User: A binder for this site has to cover exposed hydrophobic side chains while also satisfying backbone groups in the surrounding loops, which would otherwise hydrogen-bond to water. The target is a bacterial putative restriction endonuclease domain-containing protein, and the binder is a nanobody.

Target: MNWQEVCDDPTLRDLPYKIELNEWGQIVMSPATSRHSILQGLLIDVLNRLKKDGLVLPECPIQTSKGVKVPDVVWVSSLFLNEHGDETPFEKAAEVCIEVLSPSNTQQEMEEKRELYFARGAKEVWLCDEQGNLSFYDCTGPLTNSSLFPGITRIESIHLH

Starting nanobody: QVQLVESGGGSVQAGGSLRLSCAASGSLSSFLAVGWFRQAPGKEREGVAALITSNGSTYYANSVKGRFTVSLDNAKNTVYLQMNSLKPEDTALYYCAAAGATKFRGRFFDLFKYWGQGTQVTVSA

Backbone model:
Amino acid sequence: MNWQEVCDDPTLRDLPYKIELNEWGQIVMSPATSRHSILQGLLIDVLNRLKKDGLVLPECPIQTSKGVKVPDVVWVSSLFLNEHGDETPFEKAAEVCIEVLSPSNTQQEMEEKRELYFARGAKEVWLCDEQGNLSFYDCTGPLTNSSLFPGITRIESIHLH
Amino acid sequence: QVQLVESGGGSVQAGGSLRLSCAASGSLSSFLAVGWFRQAPGKEREGVAALITSNGSTYYANSVKGRFTVSLDNAKNTVYLQMNSLKPEDTALYYCAAAGATKFRGRFFDLFKYWGQGTQVTVSA
């Protein structure tokens, strides 16, 4: 199955699952908890307010060597959006790719995803834990803070509005 | 949900200008993006311009860059499209639209799910 077939299938629309494709073209569905969905929404709202350029989006599909992977939240520059906005899946990773952790995620799964996103050109990959704490990475390893969103360390529900 | 109503369409000679307005019944700033689409007779609807509500970043189709400007007046809850240096190929039905923060599987313009009824723009040679 290719990504266009996923997009065109009406039975796959509006499901409460994140949909990915593995390296064999098989659909992988990941259920989301209410907490995961809240953090995802908070990230989008807060980060869109902070950045003077570009757009923060949920669940943008990215073509990787191991299938189509879908970070929970991305930031893309206006330049990226103009160059790649007509693509699905994106042929390059968004400049920032963010995963919201759930209890079922392993460290190995997250390390593999980071490597896939960096191989496709991501600048930063972030992890958001269940408490809203942010961890940042670039292709060389962990970062103390984001260069693209300086000063952010945590997402708190009291900042929703 | 939100009601979108376009105005400002009409007929103009090539080289002229028009300003389209779109009034909304609900807060436009609560959407991820607001923008304009157009559909010429016998053609697919296409994205023309969009504005990201949180930071004011804009996106334009290549065919309108430098000629069209999208803007948002939050106080009036109205999105505008200023169209300058109009050409006959700009003749189309123009739609106001809004994009929510939904799951993204398609292209950027596929995010736009809320639509007005359209206003006609006709450009004479």

How does this design meet the site?

Advisor: Its CDR2 and CDR3 loops lie across a target strand bearing L55 and L57 and reach the neighbouring loops and helices. Every structure and outcome here is computed, and none is measured. Numbering is sequential along each chain, with no antibody scheme. Each mutant is compared with the reference, the best design so far.

User: What does the nanobody mutation L111T do?

Advisor: Predicted affinity is much lower. L111 in CDR3 only grazes target L57, yet with threonine the nanobody has no reliable placement. So light a contact does not explain the loss, though the leucine may also support its own loop.

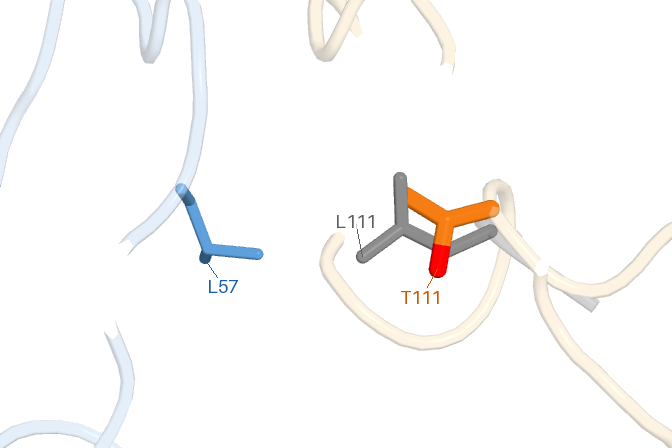
L111T beside target L57, with the old side chain gray, the new one orange and the target blue. Here and below, any dashes link polar atoms that lie close in one sampled model; the text follows the consensus of the predictions, so the two can differ.

User: And N55Q in CDR2?

Advisor: It is predicted to weaken binding greatly. N55 hydrogen-bonds to the backbone of target K51 and G54 and rests against target K52. Glutamine keeps the amide but adds a carbon, and no convincing complex emerges. The backbone bonds probably depend on asparagine's particular geometry.

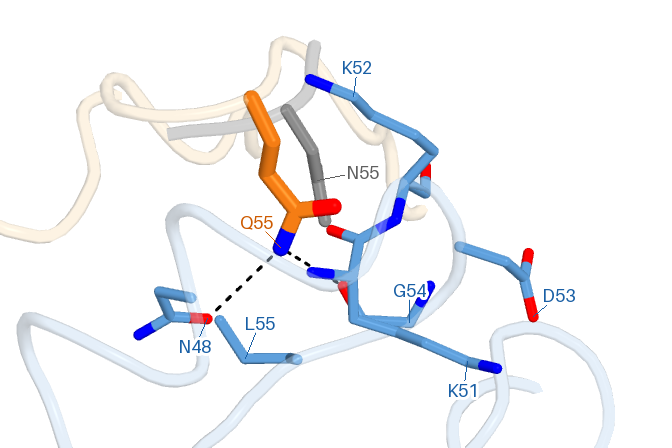
N55Q with target N48 and K51 through L55.

User: What about L32N in CDR1?

Advisor: Predicted binding is sharply reduced. L32 brushes target N48, L55 and V56, while the mutant's position on the target is uncertain. Those faint contacts offer little explanation, although a polar amide may sit poorly beside a hydrophobic strand.

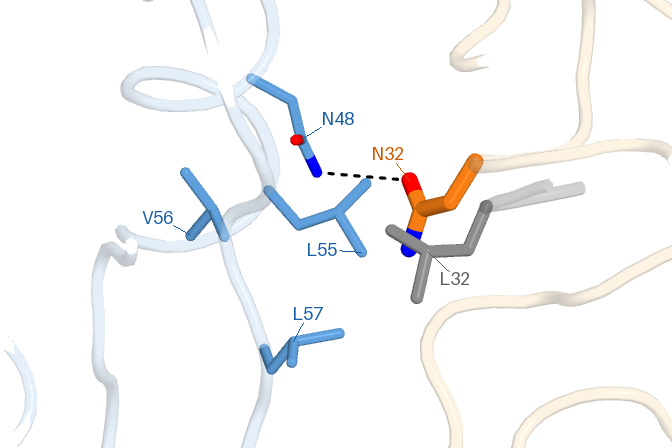
L32N near target N48, L55, V56 and L57.

User: How does R105H fare?

Advisor: It is predicted to be roughly neutral, so the reference keeps arginine. R105 in CDR3 hydrogen-bonds through its backbone to target W3 and T88, lies against that tryptophan and bonds to the backbone of target L12. Histidine merely skims target W3, C7, P61 and T88, which suggests that arginine's contacts contribute less than they appear to.

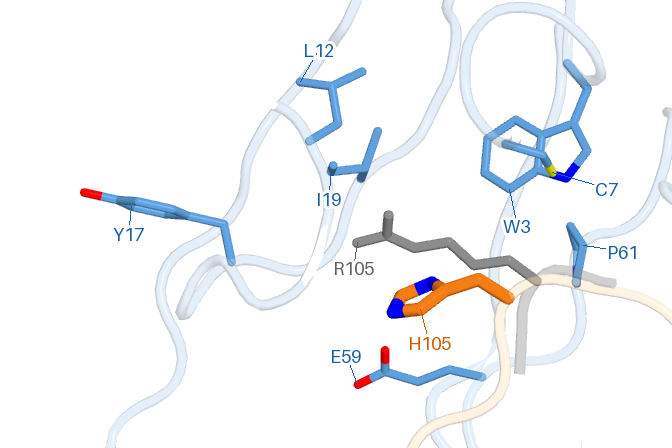
R105H among target W3, C7, L12 and P61.

User: What if S57N and F104N come together?

Advisor: The pair is predicted to impair binding. S57 in CDR2 bonds to the backbone of target G54, and F104 in CDR3 nestles among target L57, C60, P61 and F90. The mutant cannot be placed reliably. An amide plausibly suits that hydrophobic patch poorly, but either mutation could be responsible.

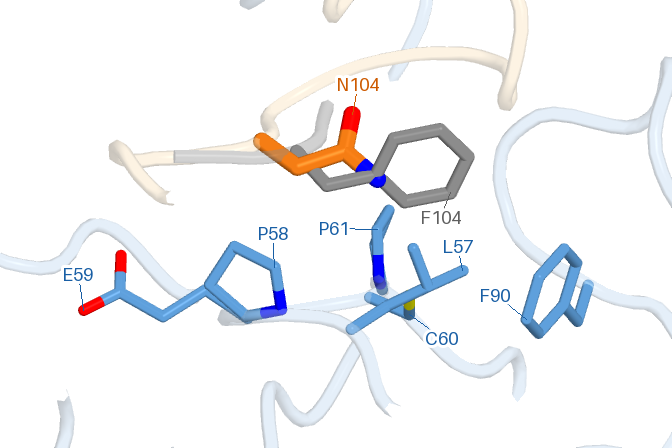
F104N with target L57, C60, P61 and F90.

User: And S57Q alone?

Advisor: Predicted affinity is lower. Serine reaches the backbone of target G54 with a short hydroxyl side chain, whereas glutamine leaves the binding geometry unresolved. It may be too long to make an equivalent bond so close to the target loop.

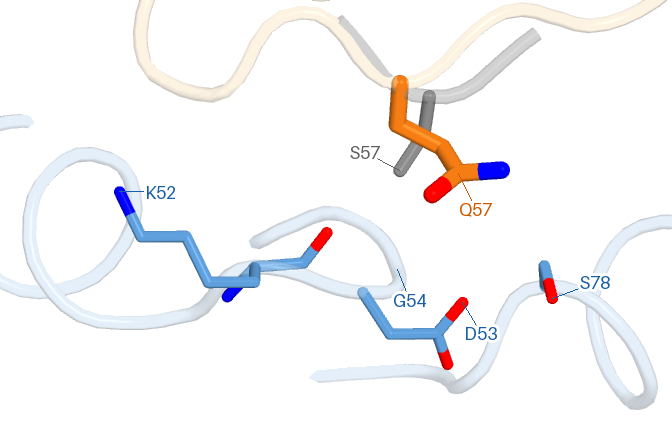
S57Q beside target K52, D53, G54 and S78.

User: What happens with K103P and F104G?

Advisor: Together they are predicted to be strongly deleterious. K103 bonds to the backbone of target L15, and F104 covers the patch around target L57 and F90. The mutant yields no dependable complex. Proline restricts the backbone, while glycine loosens it and removes the ring, so both CDR3 shape and packing may suffer.

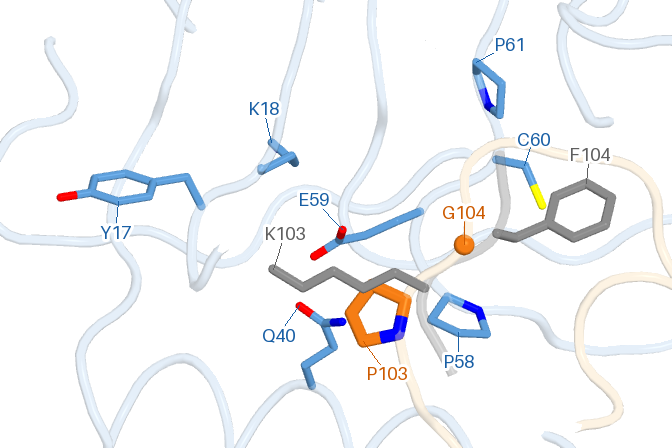
K103P and F104G near target Y17, P58, E59, C60 and P61.

User: How about F108I in CDR3?

Advisor: Predicted binding is reduced. F108 lies against target L55 and L81 and shares a backbone-to-backbone hydrogen bond with target G85. With isoleucine, no clear binding mode appears. Hydrophobicity alone seems insufficient, perhaps because it takes the ring to span both leucines.

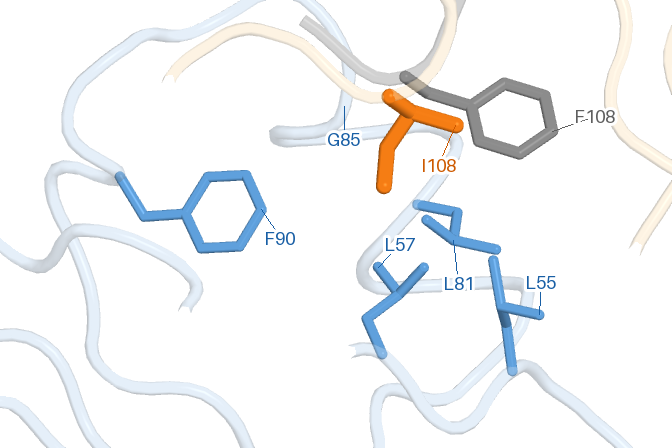
F108I with target L55, L57, L81, G85 and F90.

User: What does S57T do?

Advisor: It is predicted to improve binding, and this mutant becomes the reference. Threonine keeps serine's hydrogen bond to the backbone of target G54 and adds packing against target G54 and S78. Its methyl group probably fills a little space while the hydroxyl stays at the same reach, a combination glutamine cannot offer.

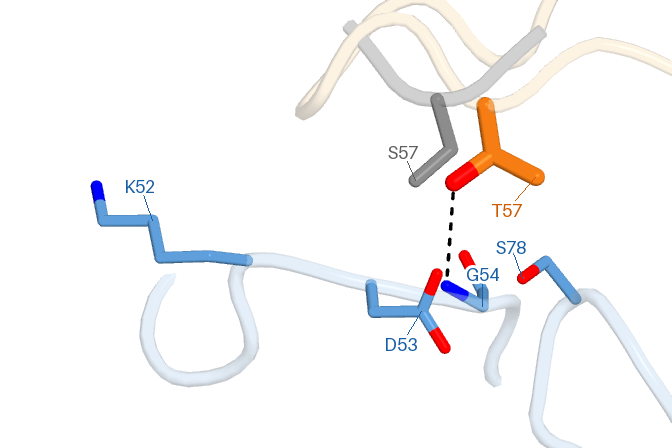
S57T beside target K52, D53, G54 and S78.

User: With T57 in place, what about I52V and A101I?

Advisor: Predicted affinity is higher, and both mutations join the reference. In CDR2, valine contacts target L55 as isoleucine does. In CDR3, A101 has no persistent target contact, but I101 reaches target I44 and P58. Meanwhile, the nanobody's F104 loses contact with target P61. The added hydrophobic packing is a plausible source of the gain, though neither mutation is tested alone.

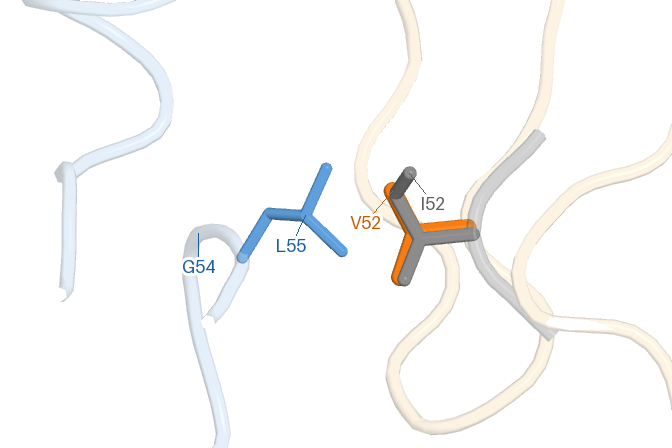
I52V next to target G54 and L55.

User: How do L32S, T57E and F108L behave together?

Advisor: They are predicted to impair binding severely. In the reference, L32 rests on target L55, T57 engages target G54 and S78, and F108 covers target L55, L81 and G85. The mutant has no trustworthy placement. It may lose hydrophobic cover while forcing a long, charged side chain into a small space, but these effects cannot be separated.

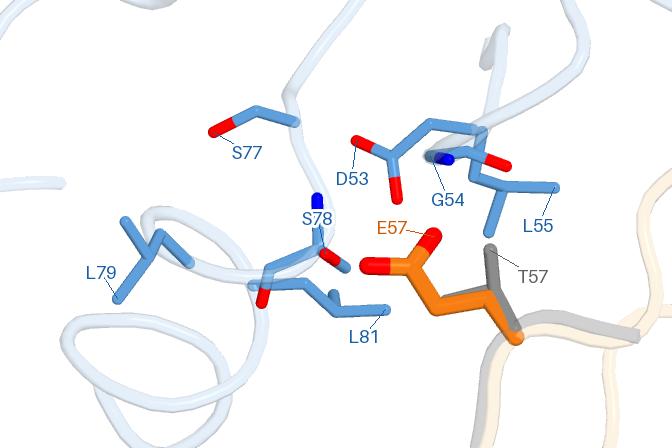
T57E near target D53, G54 and S78, with the mutant laid onto the reference's pose.

User: And F108G with L111F?

Advisor: Predicted affinity is far lower. F108 spans target L55 and L81, and L111 now sits against target L57, but the mutant's contacts cannot be assigned with confidence. Glycine may leave a gap that a ring at position 111 cannot fill, or the new ring may itself crowd the interface.

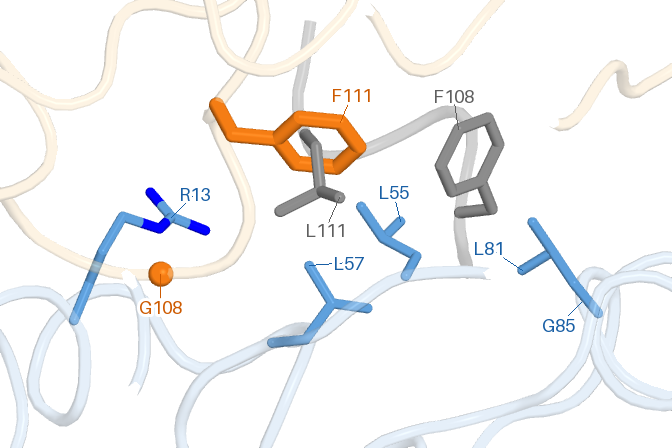
F108G and L111F near target L55, L57, L81 and G85, with the mutant superimposed on the reference's pose.

User: What is the effect of N55K?

Advisor: The mutation is predicted to be highly deleterious. N55 bonds to the backbone of target K51 and G54 and touches target K52 and D53. Lysine gives no well-defined complex, despite that nearby aspartate. As with glutamine, a longer side chain probably cannot reproduce the short amide's fit.

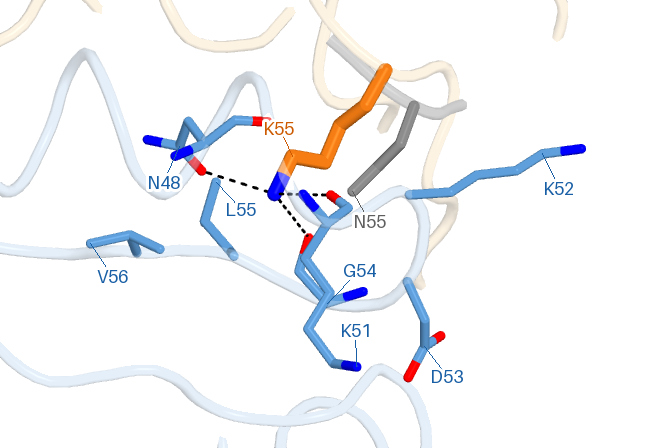
N55K with target N48 and K51 through V56.

User: What about V52I, N55D and R105V?

Advisor: Predicted binding is greatly reduced, and the mutant's orientation is uncertain. V52I restores the starting residue beside target L55. R105V removes a side chain that reaches target W3, I19 and L12. N55D swaps an amide for a carboxylate, which cannot donate hydrogen bonds to backbone carbonyls. The other position 55 mutants make N55D a reasonable suspect, but it is not isolated here.

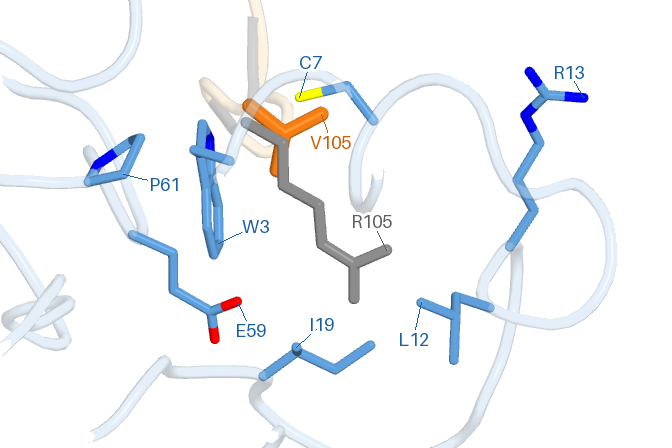
R105V among target W3, C7, L12 and I19.

User: And S54G, T58D and F104L?

Advisor: This combination is predicted to strengthen binding and becomes the reference. In CDR2, S54 only grazes target N48, and glycine makes no lasting contact. D58 keeps the bond that T58 makes through its backbone to target N82. In CDR3, L104 still meets target L57, C60 and F90, but lacks F104's backbone bond to target P58. The nanobody's N55 also loses its bond to target K51. These contacts do not explain the gain, and no single mutation can take the credit.

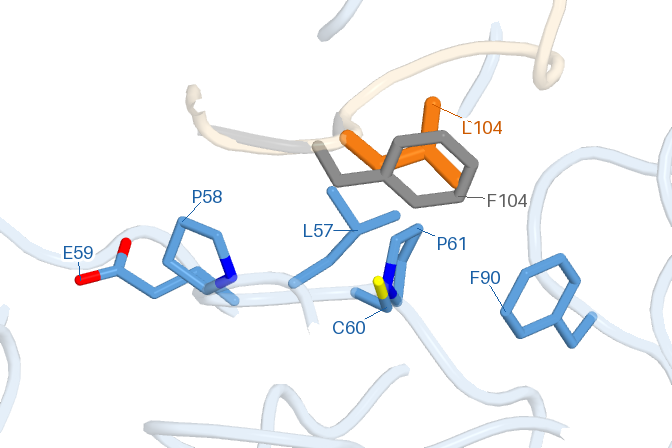
F104L with target L57, P58, C60 and F90.

User: Which design is best overall?

Advisor: That last mutant, which carries I52V, S54G, S57T, T58D, A101I and F104L. Its predicted affinity is much higher than the starting design's, and its interface is modelled with confidence.

Final nanobody: QVQLVESGGGSVQAGGSLRLSCAASGSLSSFLAVGWFRQAPGKEREGVAALVTGNGTDYYANSVKGRFTVSLDNAKNTVYLQMNSLKPEDTALYYCAAAGITKLRGRFFDLFKYWGQGTQVTVSA

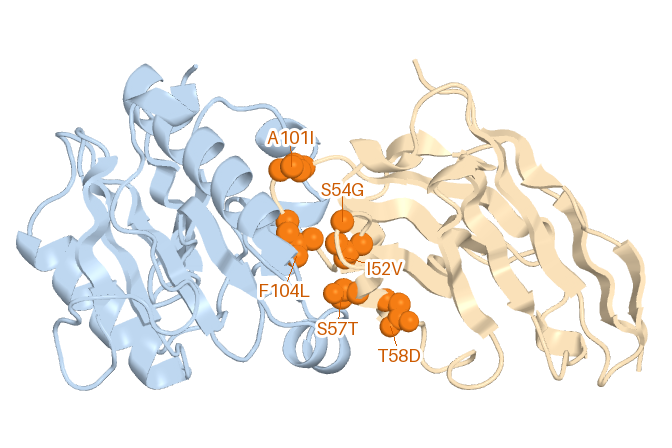
The whole final complex, with the target pale blue, the nanobody pale orange and side chains that differ from the start as orange spheres.

User: What does this target want from a binder?

Advisor: The predictions favor a hydrophobic centre. The nanobody's L32, V52 and F108 cover target L55, its L104 and L111 cover target L57, and its I101 extends to target I44 and P58. Phenylalanine is preferred at position 108 and leucine at 32 and 111, while 104 accommodates leucine or phenylalanine.

Around that centre, they favor short polar side chains that meet the backbone of target G54: asparagine at nanobody position 55 and threonine at 57. The nanobody's Y59 contacts target L81 and N82, and its K103 forms a salt bridge with target E59, though neither is tested alone. Its R105 is well connected, yet histidine serves about as well.

The predictions argue against lengthening or charging nanobody positions 55 and 57, making 32 or 111 polar, stripping the hydrophobic side chain from 104, and removing the ring at 108, although some of that evidence comes only from combined mutations.